User: What is the target, and where does the binder sit on it?

Model: The target is a bacterial DUF6972 domain-containing protein, possibly just one domain of it. The site spans strands and neighbouring loops, mixing aromatic side chains with polar and charged ones.

User: The binder is a 72-residue minibinder, and these are the starting sequences.

Target: MSGIDRDITPDPRSSSVDRHLPNTPQVQRLLQREGRAHVFNDLESLKRVTEAIIAGGERTGIEDEDDDYERYGLYFSEPIGYIIRADGSQTPLYYGEIKIAKTTGEYHAIPRTSPRRTS

Binder: MSPRARRFRAIFDEGIRALQRLAREAPGEVTPELLEGMRAYHRRVAKKAGGDPELMRRLEAVLAEIVRRAAQ

The predicted pose of the binder on its target:
């Protein structure tokens, strides 16, 4: 049983997804401006990770009252994505996260090293 | 053990395997922040798996091994 106890819907903005898919203009801009981007392996991985987290992800970040999102995630024993850096280096990522906007219930997935920490 | 508790044990073990692979393949990403996040995540999963204290002891052993190897 999923731990998500509200109505949620996919974020309608394509940019929320495209900045986490390889070979998109959004990723190229992130590389230029920030020197790195966090991407899923491909769209299939994004969808599979999203479904797994909706089905059984762990709630994180509850202590951060100023966070605009409710966050759920899971670790996966196989890489679900990678950090790509401007110098071409890559680091595998094993944590998937769904961000759910508190005000709208709109969600999208991101790949991460670990759950978001604020302290 | 109930089917629900068995499922959360599997999630717990998956997280341990992810940590071990990250430490082997990308040790520069294993920061104190990541280790503390691993504790928090596994603590929540362990509660859902029935609260067996052996689960968290096993995680702490894995964390200690990773820290010890990094100090060499």
């Amino acid at each position: 049983m999923s731990g998500i106890d509200r109505d949620i819907t996919p974020d309608p903005r394509s940019s929320s997804v495209d900045r986490h898919l390889p070979n998109t203009p959004q990723v190229q801009r992130l590389l230029q401006r920030e020197g790195r981007a966090h991407v899923f392996n491909d769209l299939e991985s994004l969808k599979r990770v999203t479904e797994a987290i909706i089905a059984g992800g762990e709630r994180t970040g509850i202590e951060d009252e100023d966070d605009d999102y409710e966050r759920y995630g899971l670790y996966f024993s196989e890489p679900i994505g990678y950090i790509i850096r401007a110098d071409g280096s890559q680091t595998p990522l094993y944590y998937g996260e769904i961000k759910i906007a508190k005000t709208t219930g709109e969600y999208h997935a991101i790949p991460r090293t670990s759950p978001r920490r604020t302290s | 053990m109930s089917p629900r508790a068995r499922r959360f044990r599997a999630i717990f073990d998956e997280g341990i395997r992810a940590l071990q692979r990250l430490a082997r393949e990308a040790p520069g990403e294993v920061t104190p922040e990541l280790l503390e996040g691993m504790r928090a995540y596994h603590r929540r999963v362990a509660k859902k798996a029935g609260g067996d204290p052996e689960l968290m002891r096993r995680l702490e052993a894995v964390l200690a091994e990773i820290v010890r190897r990094a100090a060499q």

How do they meet?

Model: All structures and binding outcomes here are computed, not measured. The binder's first helix lies against target L74, Y75, F76, S77 and Y94. The following loop reaches target R85 and T91, and the second helix meets target E58, L74, Y75 and Y95. Each candidate is compared with the parent sequence, meaning the best design so far, and all substitutions are in the binder.

User: Characterise the binding outcome of R44M.

Model: Predicted binding is greatly impaired. R44, on the second helix, only grazes target E58 and R59, yet methionine leaves the binder without a reliable placement. Losing a positive charge near E58 may matter, but such light contacts do not explain so large a drop.

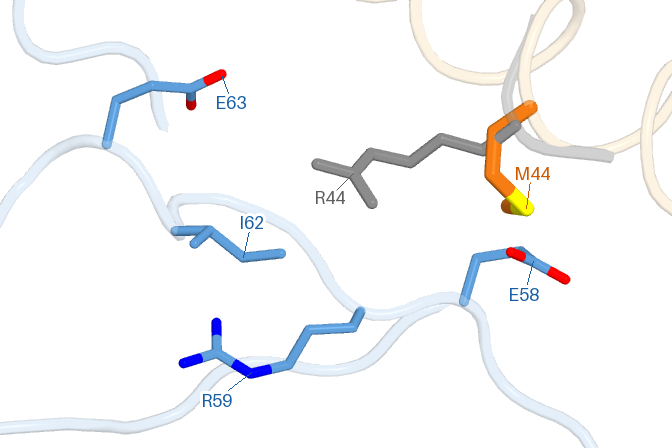
R44M laid onto the parent's pose near target E58, R59, I62 and E63, with the old side chain gray, the new one orange and target residues blue. The close-ups each come from a single predicted structure, whose polar contacts are dashed; some don't hold up in repeat predictions, and the text doesn't count them.

User: Does the binder bind the target better with E14K?

Model: No, it is predicted to bind worse. E14, on the first helix, rests against target F76 and S77 and hydrogen-bonds to the side chain and backbone of S77. Lysine only brushes target Y75 and S77. It cannot accept hydrogen bonds as glutamate does, which probably outweighs a new bond from binder R44 to the backbone of target R59.

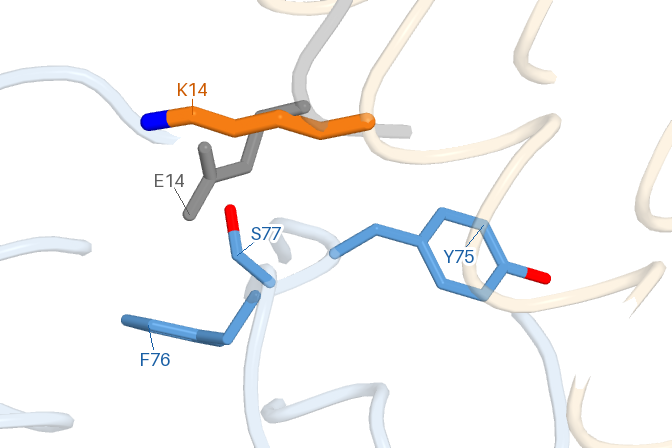
E14K beside target Y75, F76 and S77.

User: Does L34T make this a better or a worse binder?

Model: A worse binder, as modelled. L34, on the second helix, lightly touches target T113 and S114. Threonine settles against S114, while binder E29 gains a salt bridge to target R36 and binder R44 bonds to the backbone of target R59. These gains leave the decline unexplained.

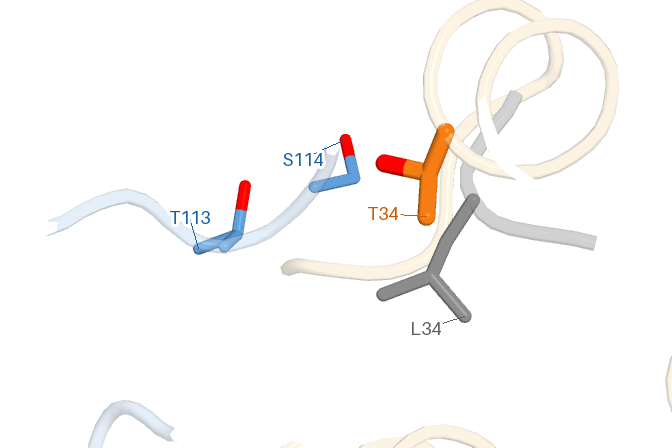
L34T beside target T113 and S114.

User: Does Y41H give better affinity than the parent sequence has?

Model: No, far poorer predicted affinity. From the second helix, Y41 nestles among target E58, L74, Y75 and Y95 and hydrogen-bonds to the Y75 backbone. The histidine candidate has no dependable pose, perhaps because its smaller ring cannot both fill that space and reach the backbone.

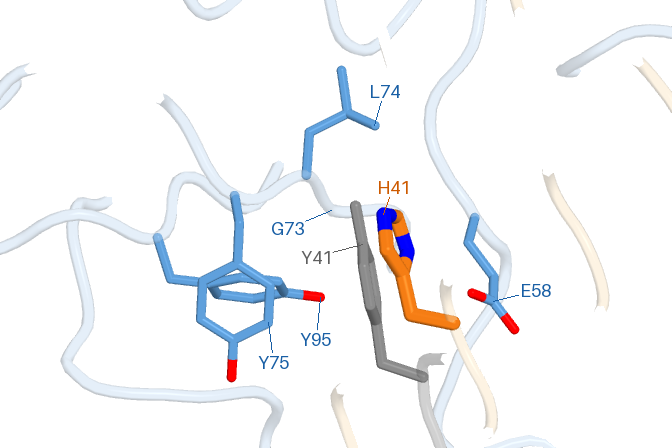
Y41H among target E58, G73, L74, Y75 and Y95.

User: Do M38V and V45Y together undermine what the parent sequence does well?

Model: Yes, they undermine its predicted binding. On the second helix, M38 contacts target Y75 and V45 contacts target E58. The candidate docks differently, with V38 against target P25 and Y45 against target N23. Shrinking one side chain and enlarging another may spoil the original fit, but neither can be blamed alone.

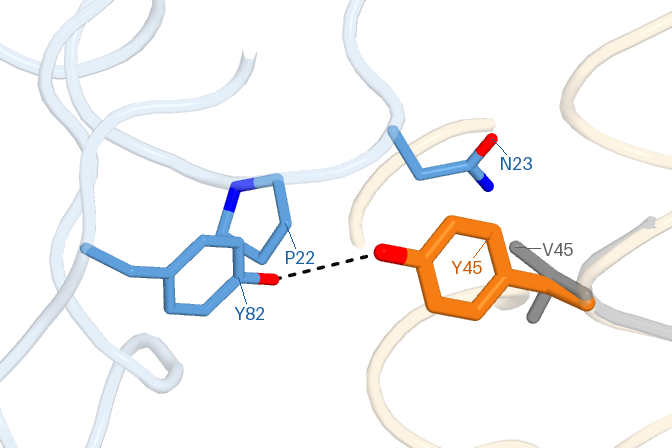
V45Y near target P22, N23 and Y82, with the old binder laid onto the new pose.

User: What is the binding outcome of A18I?

Model: Severely impaired binding is predicted. A18, on the first helix, tucks its methyl group against target Y75 and Y94. With isoleucine no convincing complex emerges, suggesting too little room beside those rings for a larger side chain.

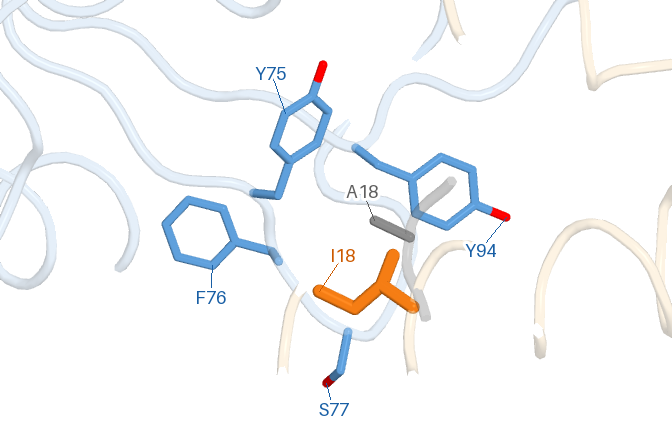
A18I beside target Y75, F76, S77 and Y94.

User: Is binding better with R44Q and K48H together?

Model: No, it is computed to be far worse. On the second helix, K48 forms a salt bridge with target E58, and R44 skims target E58 and R59. The candidate cannot be placed with confidence. Less positive charge near E58 is a plausible cause, though the pair does not separate the two effects.

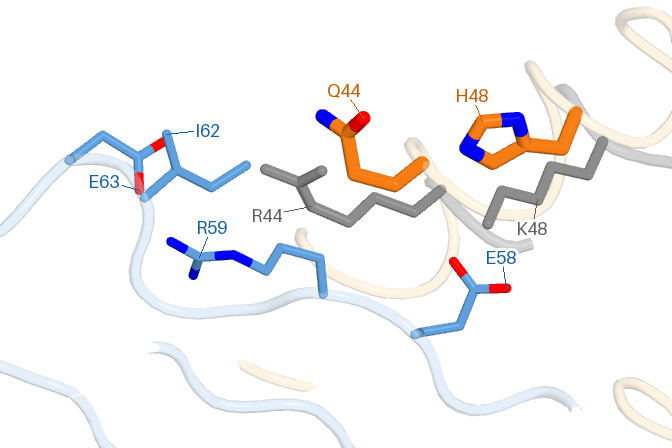
R44Q and K48H laid onto the parent's pose near target E58, R59, I62 and E63.

User: Is the binder better or worse with M38L?

Model: Much worse, according to the prediction. Binder M38 lies against target Y75, and leucine yields no trustworthy pose. Both are hydrophobic, so methionine's flexible, unbranched shape may be what fits here.

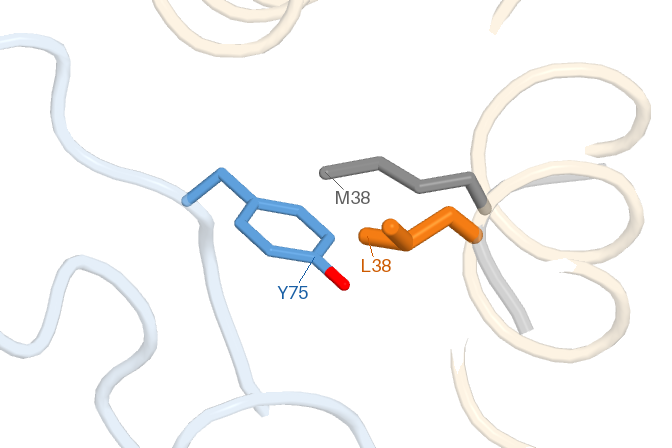
M38L laid onto the parent's pose beside target Y75.

User: Does L22I improve on the affinity of the parent sequence?

Model: Yes, predicted affinity is far better, and this candidate becomes the parent sequence. Leucine and isoleucine both meet target Y94 from the first helix, while binder A18 loses its contact with that ring. Branching nearer the backbone may suit Y94, but the contacts alone do not account for the gain.

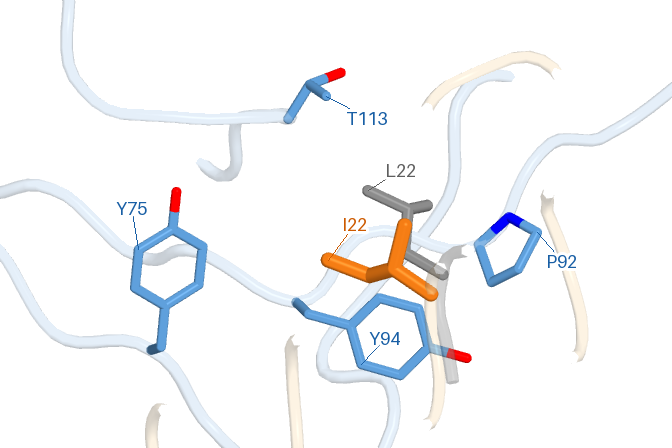
L22I among target Y75, P92, Y94 and T113.

User: Does K48H alone undermine the new parent sequence?

Model: Yes, it sharply undermines modelled binding. Binder K48 lies along target E58 and pairs with its charge, whereas the shorter, mostly neutral histidine hardly reaches it. With the substitution isolated, the lost salt bridge is the likely cause.

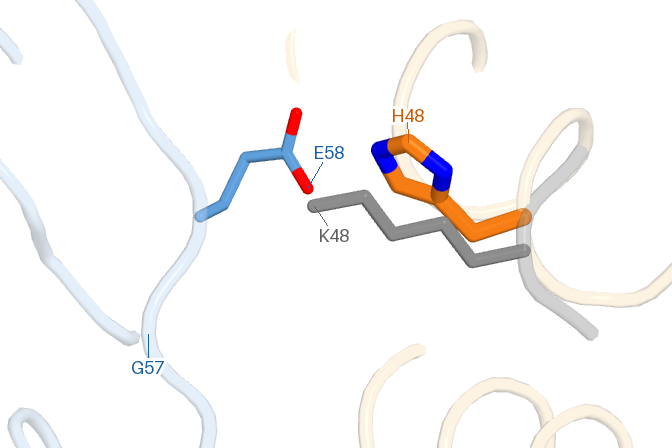
K48H beside target G57 and E58.

User: Characterise the effect of E14R on binding.

Model: Binding is expected to be greatly impaired. Arginine replaces the carboxylate that hydrogen-bonds to target S77, and no reliable pose results. Like lysine, it puts a positive donor where the target appears to want an acceptor.

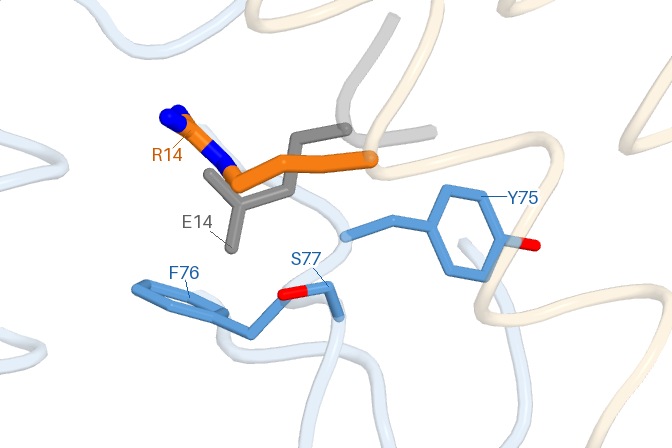
E14R beside target Y75, F76 and S77.

User: Does the binder hold the target better with I22V?

Model: No, predicted binding is worse. Valine still contacts target Y94 and branches as isoleucine does, but it is a carbon smaller. Taken with leucine's result, this suggests that both size and shape count at this position.

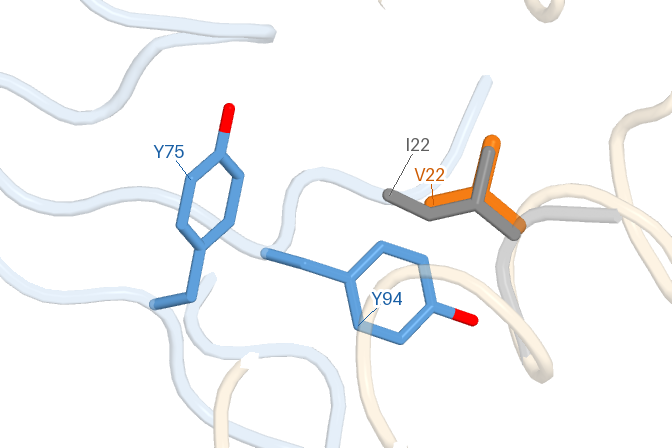
I22V beside target Y75 and Y94.

User: Do R21Y and K48H together make a better or a worse binder?

Model: A far worse binder is predicted. In the parent sequence, R21 on the first helix leans on target Y94 and forms a salt bridge with target E78, while binder K48 pairs with target E58. The candidate gives up both charges and has no credible placement. K48H is already damaging alone, so the share due to R21Y is unclear.

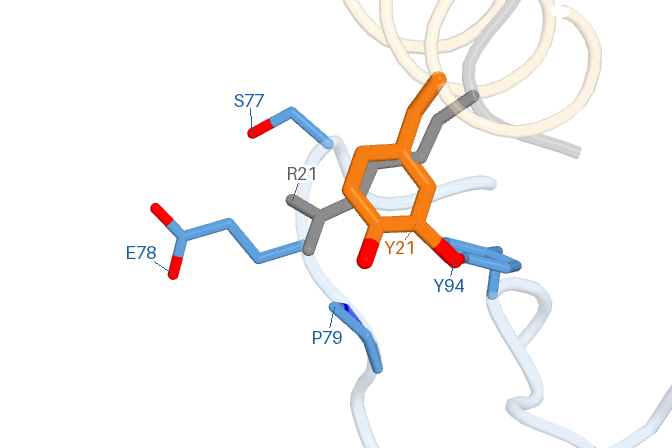
R21Y near target S77, E78, P79 and Y94.

User: Does E14T give better affinity than the parent sequence?

Model: No, much poorer computed affinity. Threonine stays against target F76 and S77 but loses the hydrogen bonds to S77. Avoiding a positive charge is apparently not enough, and the position seems to need glutamate's reach and accepting oxygens.

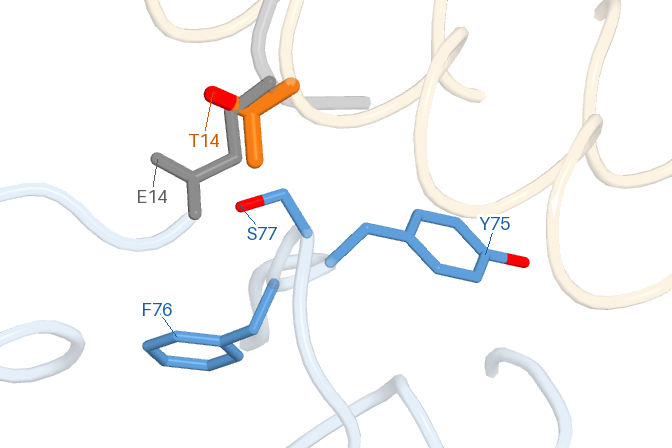
E14T beside target Y75, F76 and S77.

User: Do F8Y and E25D together undermine the parent sequence?

Model: No, they build on its predicted binding, and both are carried forward. Both lie on the first helix, where position 8 only grazes target G56 with either ring. Binder E25 scarcely meets target Y94 in the parent sequence, whereas D25 hydrogen-bonds to it, and binder E29 gains contact with target T113. The shorter acid may be better placed, but neither substitution is tested alone.

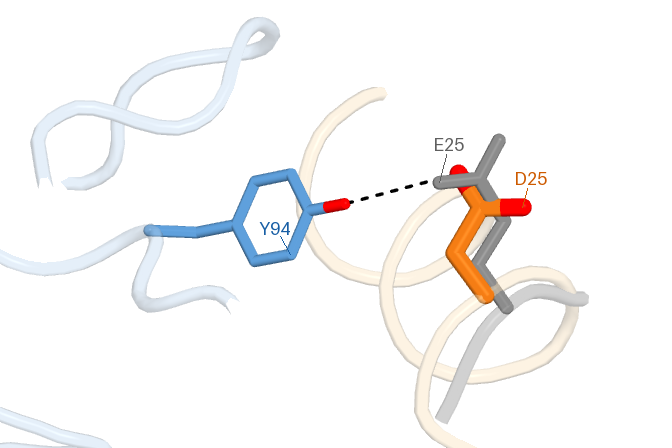
E25D beside target Y94.

User: How does binding fare with A18R?

Model: It is heavily impaired in the prediction. Binder A18 sits against target Y75, and the arginine candidate finds no dependable pose. Since hydrophobic isoleucine and charged arginine both do badly, crowding is the simplest inference.

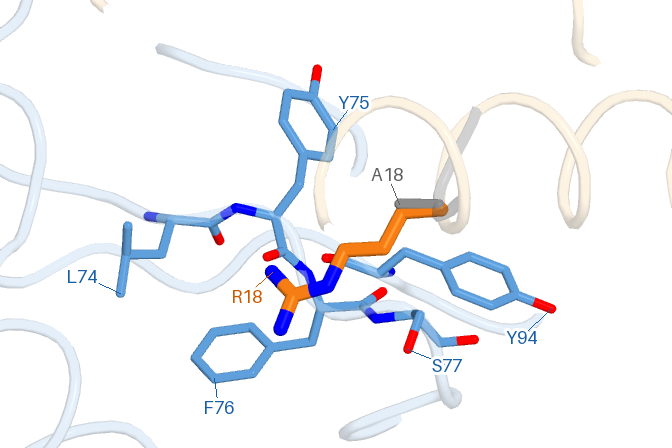
A18R laid onto the parent's pose near target L74, Y75, F76, S77 and Y94.

User: Does the binder bind better with Y41V?

Model: No, it is modelled as binding far worse. Valine lacks both the ring that lies among target E58, L74, Y75 and Y95 and a hydroxyl to bond with the Y75 backbone. As with histidine, the pose becomes uncertain, which points to a need for tyrosine's full length.

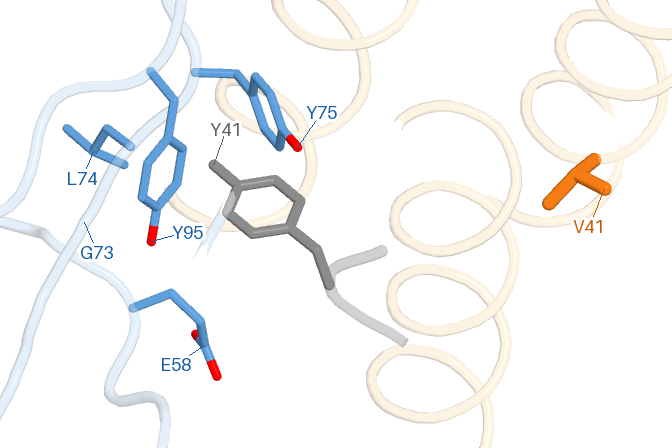
Y41V laid onto the parent's pose among target E58, G73, L74, Y75 and Y95.

User: Is a candidate with R4K and I11S a better or a worse binder?

Model: A worse one, by prediction. On the first helix, position 4 only brushes target M1 before and after. Binder I11 rests on target L74, which the small, polar serine hardly touches. Lost hydrophobic contact is a reasonable explanation, though R4K may also contribute.

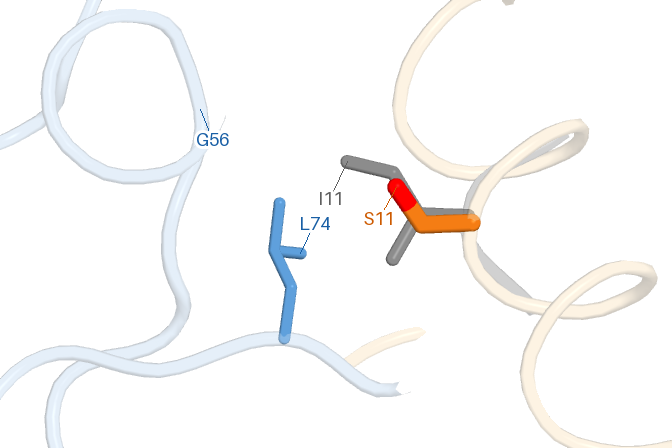
I11S near target G56 and L74.

User: Does L34D give better affinity than the parent sequence has?

Model: Yes, better predicted affinity, and the substitution is kept. Leucine only skims target Y75, T113 and S114, whereas aspartate fits against T113 and S114 and hydrogen-bonds to S114. Threonine made no such bond and did worse, so the bond or the charge may matter more than polarity alone.

Other contacts shift too. Binder A18 regains target Y94, binder L19 meets target Y75, and binder E29 trades contact with target T113 for a salt bridge to target R85. Binder D25 loses its bond to target Y94, and binder M38 leaves target Y75.

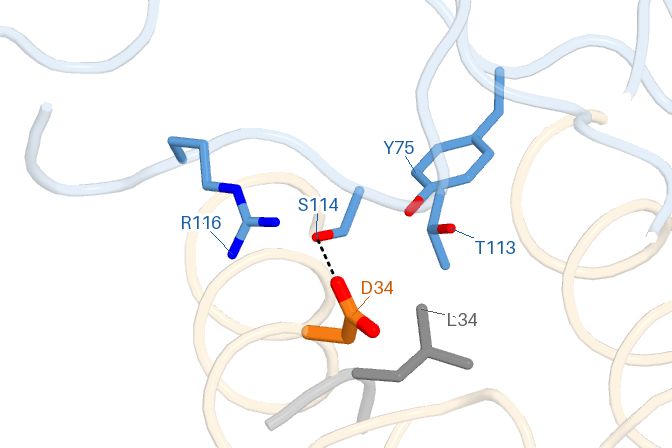
L34D beside target Y75, T113, S114 and R116.

User: Which candidate is best overall?

Model: The one carrying F8Y, L22I, E25D and L34D. It is predicted to bind far better than the start, and its interface is modelled with confidence.

Its sequence is: MSPRARRYRAIFDEGIRALQRIARDAPGEVTPEDLEGMRAYHRRVAKKAGGDPELMRRLEAVLAEIVRRAAQ

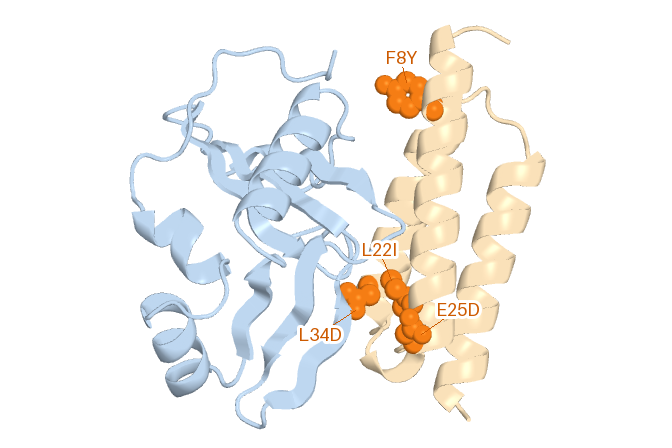
The whole final complex, with the target pale blue, the binder pale orange and side chains that differ from the start as orange spheres.

User: What does this target want from a binder?

Model: On the binder's first helix, the predictions favor glutamate at 14 to hydrogen-bond with target S77, a small alanine at 18 beside target Y75 and Y94, and isoleucine at 22 against Y94. A hydrophobic residue at 11 facing target L74, and tyrosine at 8 with aspartate at 25, have support only from paired substitutions.

On the second helix, they favor aspartate at 34 for target S114, methionine at 38, tyrosine at 41 to reach the backbone of target Y75, and arginine at 44 and lysine at 48 near target E58.

They disfavor a positive or short side chain at 14, bulk at 18, leucine or valine in place of isoleucine at 22, threonine at 34, leucine at 38, a smaller residue at 41, and loss of positive charge at 44 or 48.